The target is a UDP binding domain-containing protein from Bacillus, possibly a single domain of it: KNIELCHAKIVIIGVTYKPDINDSRESPALRVIQQLLDSQSSLQIIDPYIQTFPVEQTLLNTVPLTEKSVKDADAVLILTNHSNIDYSLIDQEASLIFDTRNTHFLFKNKNYYRL

The starting design is a 72-residue minibinder: QKKGNKKEIFLFIFRILYKSLREELEEKKEKAEEEGDDDEDAIEEILELYYFMATLLQTLRAFFKEEEEEEQ

Structure prediction before any mutation:
Amino acid sequence: KNIELCHAKIVIIGVTYKPDINDSRESPALRVIQQLLDSQSSLQIIDPYIQTFPVEQTLLNTVPLTEKSVKDADAVLILTNHSNIDYSLIDQEASLIFDTRNTHFLFKNKNYYRL
Amino acid sequence: QKKGNKKEIFLFIFRILYKSLREELEEKKEKAEEEGDDDEDAIEEILELYYFMATLLQTLRAFFKEEEEEEQ
Repeated sequence: KNIELCHAKIVIIGVTYKPDINDSRESPALRVIQQLLDSQSSLQIIDPYIQTFPVEQTLLNTVPLTEKSVKDADAVLILTNHSNIDYSLIDQEASLIFDTRNTHFLFKNKNYYRL
Repeated sequence: QKKGNKKEIFLFIFRILYKSLREELEEKKEKAEEEGDDDEDAIEEILELYYFMATLLQTLRAFFKEEEEEEQ
């Protein structure tokens, strides 16, 4: 039994399969979220189009994006690049930013990584 | 130390993303093999996942290069 104990606080942006839609089915984000939960991460999940969505046998809720949640997070992980997200707040306050979607925002944060 | 904390978080996220991509790639390869699939869209999906994995490795290299420069 190999338990990886990482209590990282991760802010997740987006759970849908493409931006600006209200549908999380078949989204690649769901596998990533499942694996973060399996690794004991503390997640705050933000998606303005989705309030509740299933991951395996667990029903998860989204929350609003707040300055406090971004400042407290060890990393912000962008899985869906919705157009109505306050990326300026993320750029200004996040310790680490991982962008899996090539978001159309000019990030200036030195710890921004486009994947 | 603060630098160690950043490195640990980076590697953790990298491992999760890489594992997720590898699992998705294997699933798509299994489906294509079972269906005897010469569907161009399925092949394109597999190639896009290989490209994303290569990009992920390039990002890892860039991160460690930055860490070496900060230690100087």

The binder's first helix lies against helical target residues R31, V32, Q35 and L36 and strand residues I10, L96 and F98. Its second helix meets target Y113 and L115. Every structure and outcome here is computed, with no assay behind it.

Each variant mutates the running best, initially the starting design. Mutations are always in the binder, and the residues they touch belong to the target.

## Variant 1: Large hydrophobics

What does F10M+F12W+L56A do? In helix 1, F10 rests on target F98 and Y113, and F12 on A8, L36 and S39. In helix 2, L56 meets L115.

Prediction: It underperforms in silico and finds no reliable pose. Reshaping several hydrophobic side chains at once may spoil the fit.

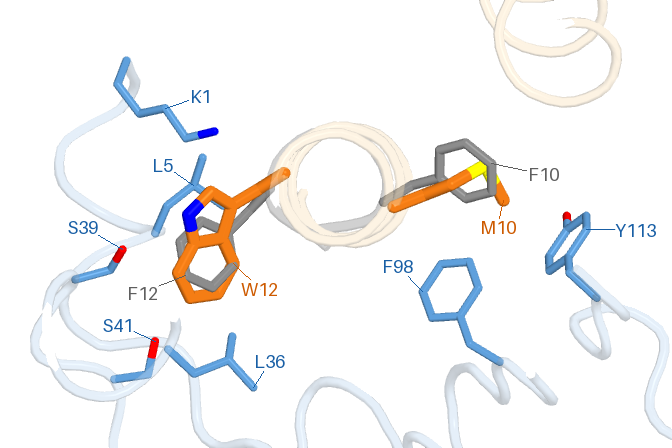
F12W and F10M near target L36, S39, F98 and Y113, with old side chains gray, new ones orange and target residues blue. Here and below, any dashes link polar atoms that lie close in one sampled model; the text counts only contacts that most of the models share.

## Variant 2: Both helices

How does K6R+I13T+E66A fare? K6 touches target L96 and hydrogen-bonds to N111, I13 contacts I10 and F98, and helix 2's E66 hydrogen-bonds to Y113.

Prediction: It comes out behind, with its placement uncertain. Threonine's hydroxyl may suit the greasy patch around position 13 poorly.

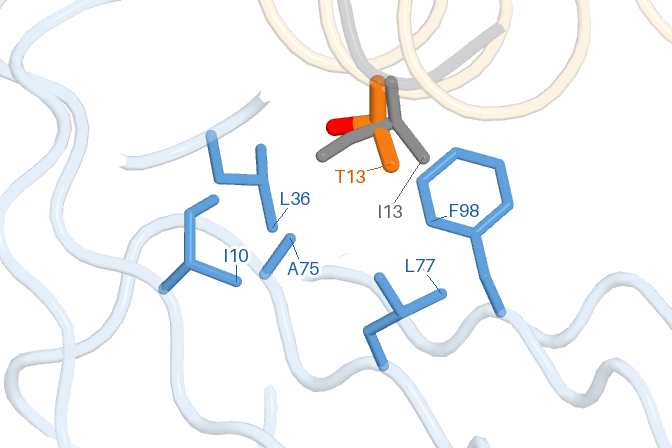
I13T beside target I10, L77 and F98.

## Variant 3: Loop and helices

What about G4P+I16V+A42I? I16 sits against target Q35 and L36, while G4, in a loop, and A42, in helix 2, make no lasting contact.

Prediction: It roughly ties the running best and is not kept. P4 reaches target L5, V16 retains only L36, and I42 stays clear. Binder I13 loses I10, so gains and losses may cancel.

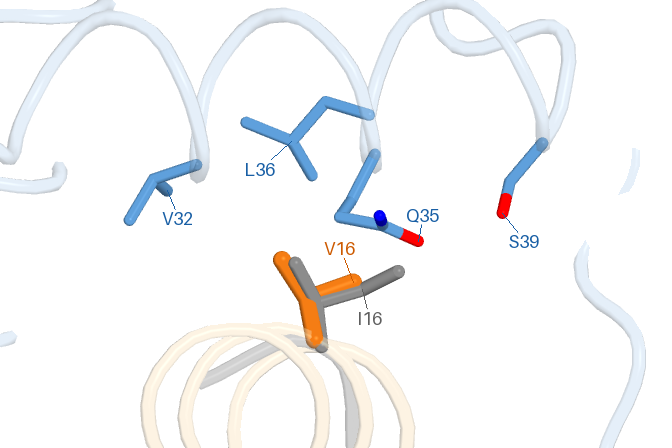
I16V beside target Q35 and L36.

## Variant 4: Longer side chains

Is there room for I9R+I16M+E24R? I9 lies on target D74 and L96, I16 on Q35 and L36, and E24 grazes P28 and R31.

Prediction: It falls far behind, without a dependable pose. Arginine may crowd position 9 or, at 24, repel target R31.

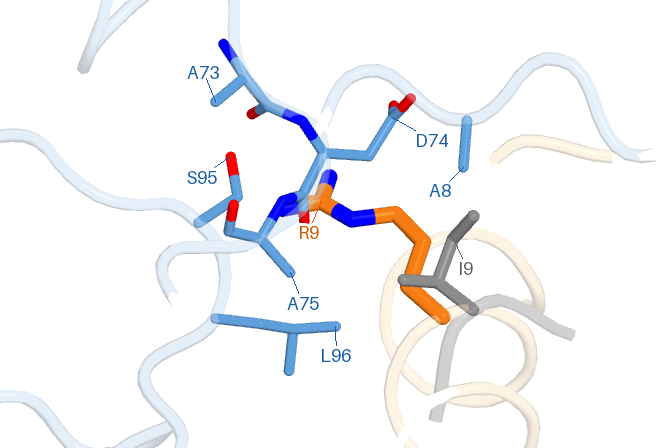
I9R, laid onto the earlier design's pose, near target D74 and L96.

## Variant 5: Along the target helix

What happens with I16F+S20N+E24A? I16 contacts target Q35 and L36, S20 touches R31 and hydrogen-bonds to Q35, and E24 skims P28 and R31.

Prediction: These mutations are predicted to weaken binding sharply, leaving no clear pose. Larger residues at 16 and 20 could push the helices apart.

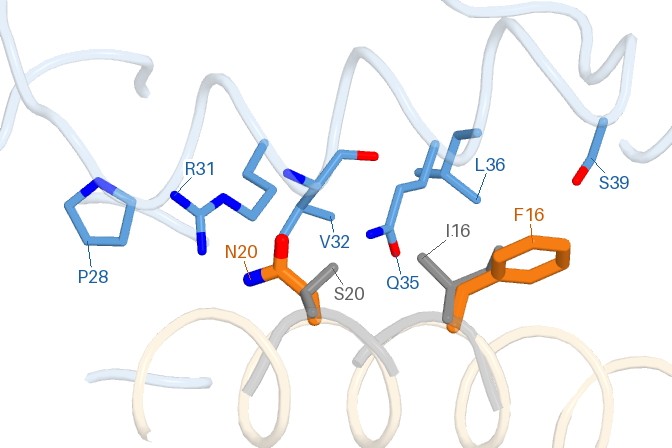
S20N and I16F facing target R31, Q35 and L36.

## Variant 6: Added rings

Does I13F+K19Q+T59Y fit? I13 meets target I10 and F98, and K19 meets Q35. Helix 2's T59 touches Y113 and L115 and hydrogen-bonds to R114's backbone.

Prediction: It underperforms badly, and its position is unresolved. The new rings may be too bulky against the target's strands.

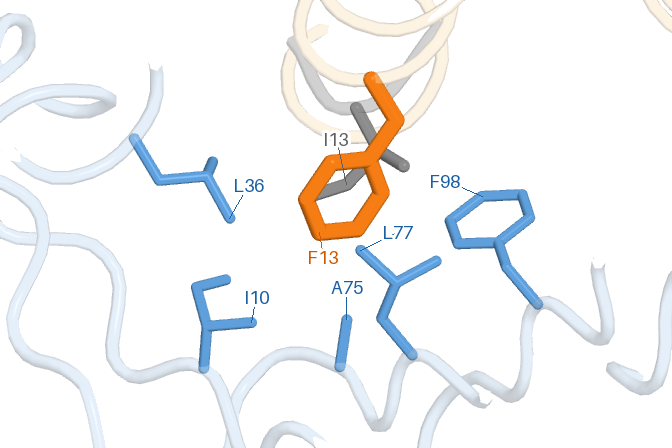
I13F near target I10, L77 and F98.

## Variant 7: Charges

How does K6R+E23R+E27L compare? K6 contacts target L96 and N111. E23 and E27 form salt bridges with R31, and E23 also hydrogen-bonds to Q35.

Prediction: The variant comes out behind. R6 keeps lysine's contacts and adds a hydrogen bond to Y113, but L27 loses touch and R23 puts positive charge beside R31. Trading attraction for repulsion probably outweighs the new bond.

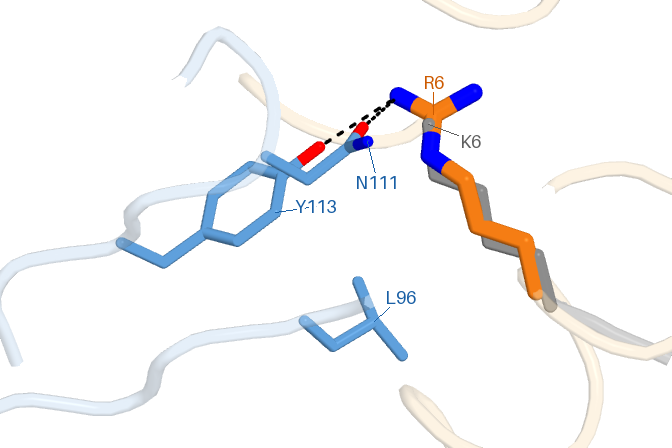
K6R beside target L96, N111 and Y113.

## Variant 8: A hydroxyl and the glutamates

What follows from F10Y+E23R+E27V? F10 leans on target F98 and Y113, while both glutamates pair with R31.

Prediction: It underperforms by a wide margin, with no trustworthy pose. The acidic partners of R31 are gone again, and tyrosine's hydroxyl may add a burial penalty.

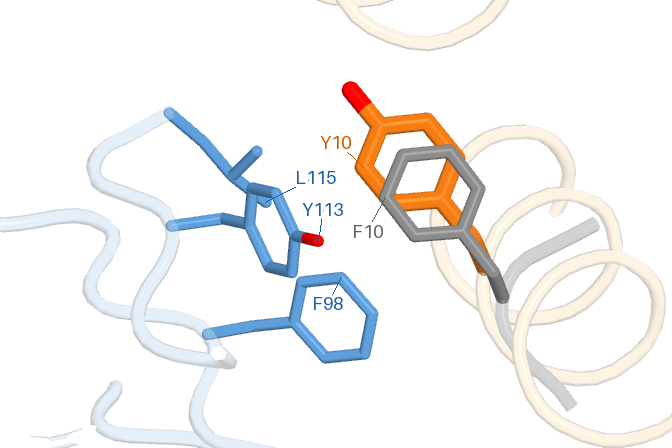
F10Y near target F98, Y113 and L115.

## Variant 9: Polar replacements

What does F12N+S20D+F63S change? F12 covers target A8, L36 and S39, S20 meets R31 and Q35, and helix 2's F63 rests on Y113.

Prediction: Binding is predicted to weaken greatly, and no convincing complex emerges. Small polar groups probably cannot replace the rings' packing.

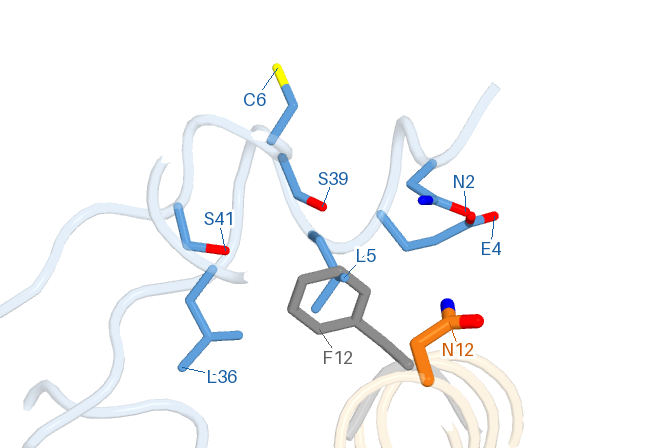
F12N near target L5, L36 and S39.

## Variant 10: Flexible side chains

How about F10M+F12Q+K19E? F10 contacts target F98 and Y113, F12 contacts A8, L36 and S39, and K19 touches Q35.

Prediction: It lands far behind, with no settled pose. As in variant 1, both phenylalanines are replaced, suggesting that at least one matters.

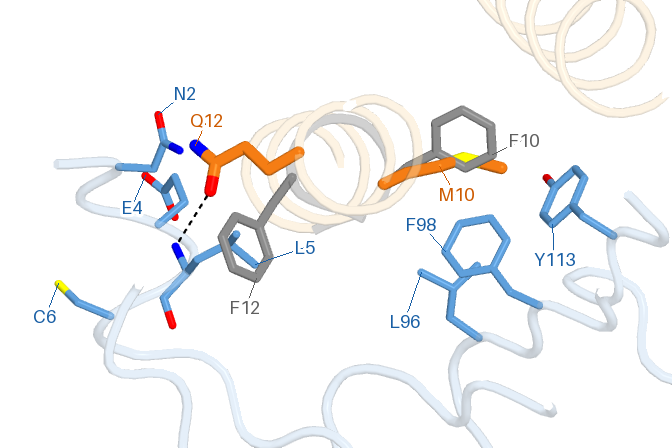
F12Q and F10M near target L5, C6, F98 and Y113.

## Variant 11: Around R31

Where does K19L+E23D+E24K land? K19 touches target Q35, E23 bonds with R31 and Q35, and E24 brushes P28 and R31.

Prediction: It underperforms in silico. All the new side chains make only glancing contact. Aspartate keeps the charge but seems too short for glutamate's salt bridge and hydrogen bond.

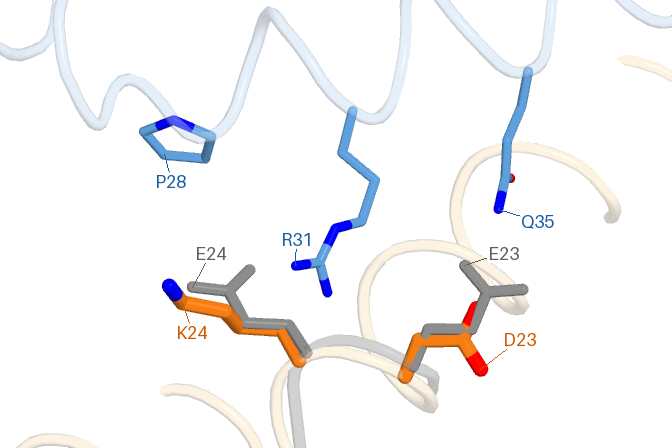
E23D and E24K near target P28, R31 and Q35.

## Variant 12: Ends of helix 1

What comes of K6M+E24V+E27R? K6 meets target L96 and N111, E24 lightly touches P28 and R31, and E27 pairs with R31.

Prediction: It comes out behind, and its pose is doubtful. Reversing the charge opposite R31 is a plausible cause.

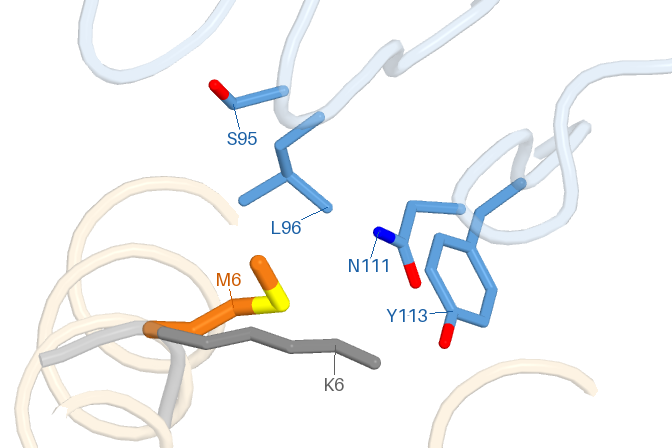
K6M near target L96, N111 and Y113.

## Variant 13: Modest swaps

How does I13L+E23D+F63I do? I13 touches target I10 and F98, E23 bonds with R31 and Q35, and F63 lies on Y113.

Prediction: The set is predicted to weaken binding, with no firm placement. Shortening E23 or removing the ring at 63 could be responsible.

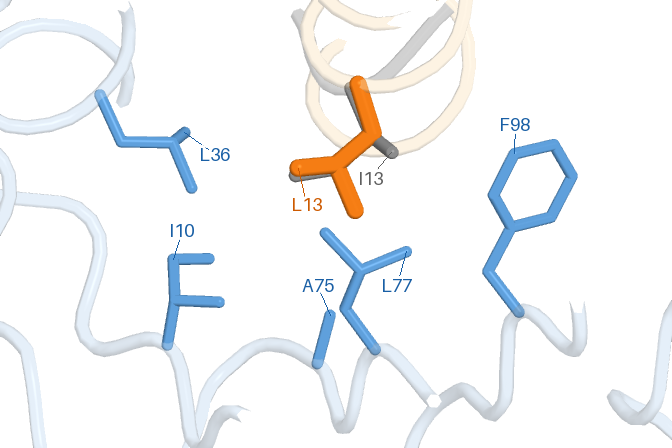
I13L near target I10, L77 and F98.

## Variant 14: Leucine in new company

And I13L+K19R+T55A? I13 contacts target I10 and F98, K19 contacts Q35, and helix 2's T55 contacts L115.

Prediction: It outperforms in silico and becomes the running best. L13 keeps F98 but not I10, while R19 and A55 retain their predecessors' partners. Binder L17, L56 and T59 now reach F98, though T59 loses R114 and L115, and K6 loses L96. Closer packing around F98 may explain the gain, and variant 13's setback probably involved its other mutations.

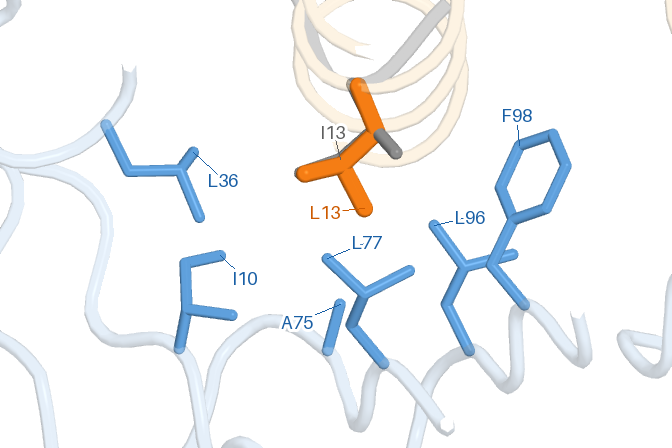
I13L among target I10, L96 and F98.

## Variant 15: Branched side chains

What does I9T+I16V+S20V bring? I9 lies on target D74 and L96, I16 on Q35 and L36, and S20 now touches only R31.

Prediction: It comes out ahead, and all three mutations carry forward. T9 holds the same partners, V16 keeps L36, and V20 spans R31, V32 and Q35, plausibly adding useful nonpolar surface. Binder F12 trades A8 for E4, and R15 forms a salt bridge with E4, although R19 nears the like-charged K1.

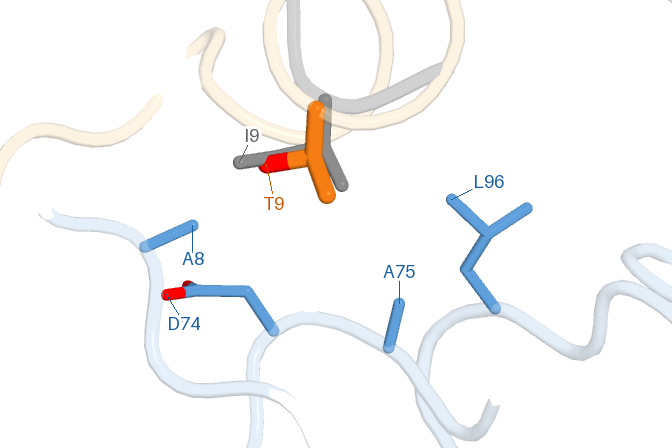
I9T beside target D74 and L96.

## Variant 16: Two leucines

What is the effect of L17I+E24D+L56A? L17 contacts target V32, F98 and T100, E24 now rests on R31, and L56 touches F98 and L115.

Prediction: It underperforms the running best. I17 gains L77 and L115 but leaves F98, while A56 and D24 only graze L115 and R31, respectively. Uncovering F98 probably costs more than the new contacts return.

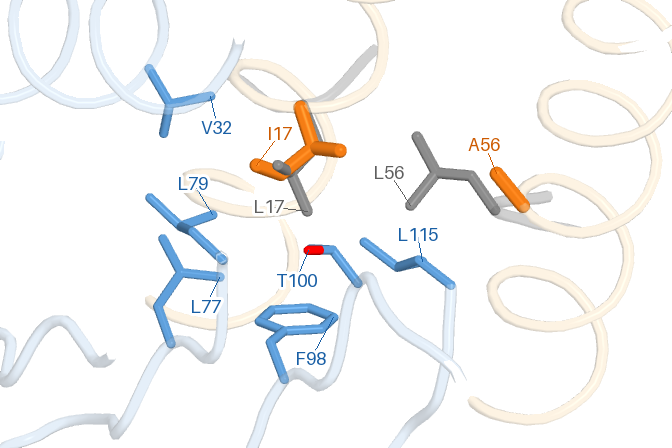
L17I and L56A around target V32, F98 and L115.

## Variant 17: Glycines

How does F12G+L56N+A62G turn out? F12 touches target E4, C6, L36 and S39, L56 meets F98 and L115, and helix 2's A62 meets Y113.

Prediction: It drops far behind. G12 offers only a backbone hydrogen bond to N2, and N56 and G62 lose contact. Lost packing is the likely cause, and glycine also tends to destabilize helices.

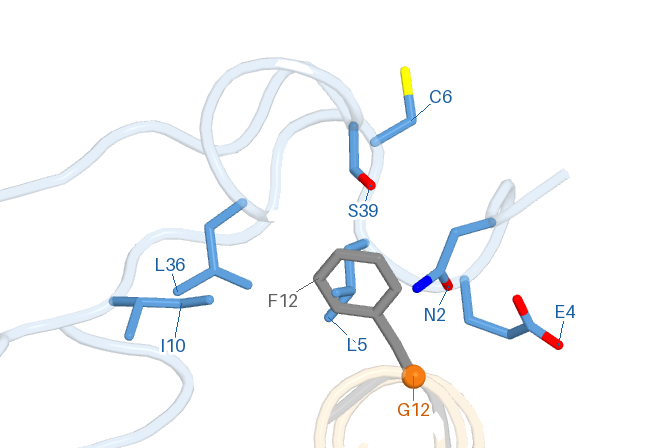
F12G near target N2, C6, L36 and S39.

## Variant 18: Proline and methionines

What happens with G4P+K6M+E24M? G4 has no regular partner, K6 touches and hydrogen-bonds to target N111, and E24 lies on R31.

Prediction: The combination is predicted to strengthen binding and is kept. P4 nestles against C6 and A8, M6 touches N111 without the hydrogen bond, and M24 covers P28 and R31. Binder Q1 and K3 gain H7 and D74, respectively. Proline may steady the loop while methionine extends the packing, though no mutation is tested alone.

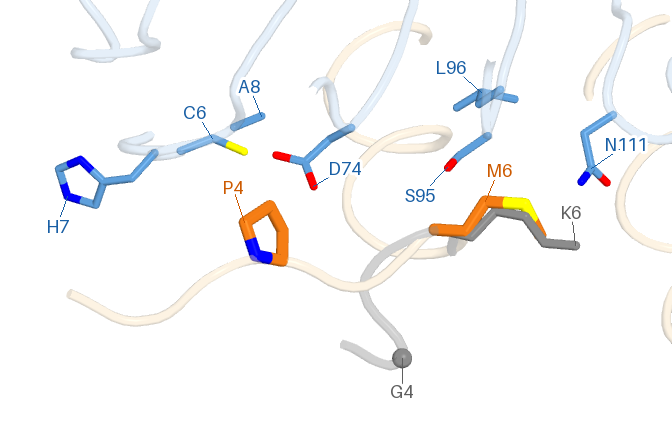
K6M and G4P near target C6, A8 and N111.

## What this target wants

The best design overall combines variants 14, 15 and 18, and comes out far ahead of the start, with a confidently predicted interface: QKKPNMKETFLFLFRVLYRVLREMLEEKKEKAEEEGDDDEDAIEEILELYYFMAALLQTLRAFFKEEEEEEQ

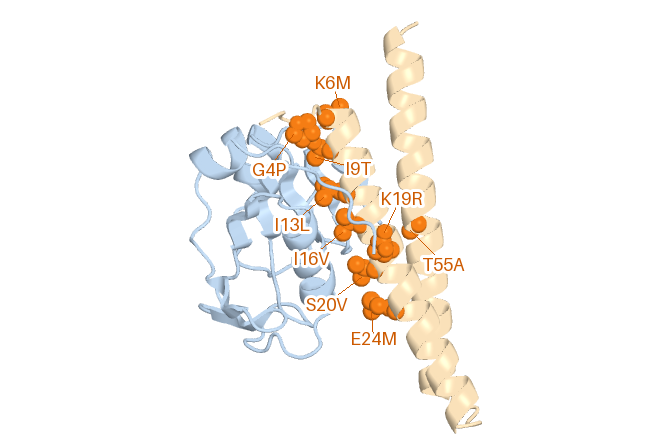
The final complex, with the target pale blue, the binder pale orange and side chains that differ from the start as orange spheres.

The predictions favor hydrophobic cover for target F98 and Y113, supplied by binder F10, L13, L17, L56 and F63, with help from T59 and A62. They also favor phenylalanine at 12 near target L36, compact valines at 16 and 20 along the target helix, and small residues at 9 and 55.

Toward the edges, they favor proline at 4, methionines at 6 and 24, and complementary charges: binder K3 with target D74, R15 with E4, and E27 with R31. Every improved design also keeps glutamate at 23.

The predictions disfavor positive charge facing R31, added rings at 13, 16 or 59, and small or polar replacements at 12 and 56. Because mutations always came in groups, these preferences remain inferences about individual positions.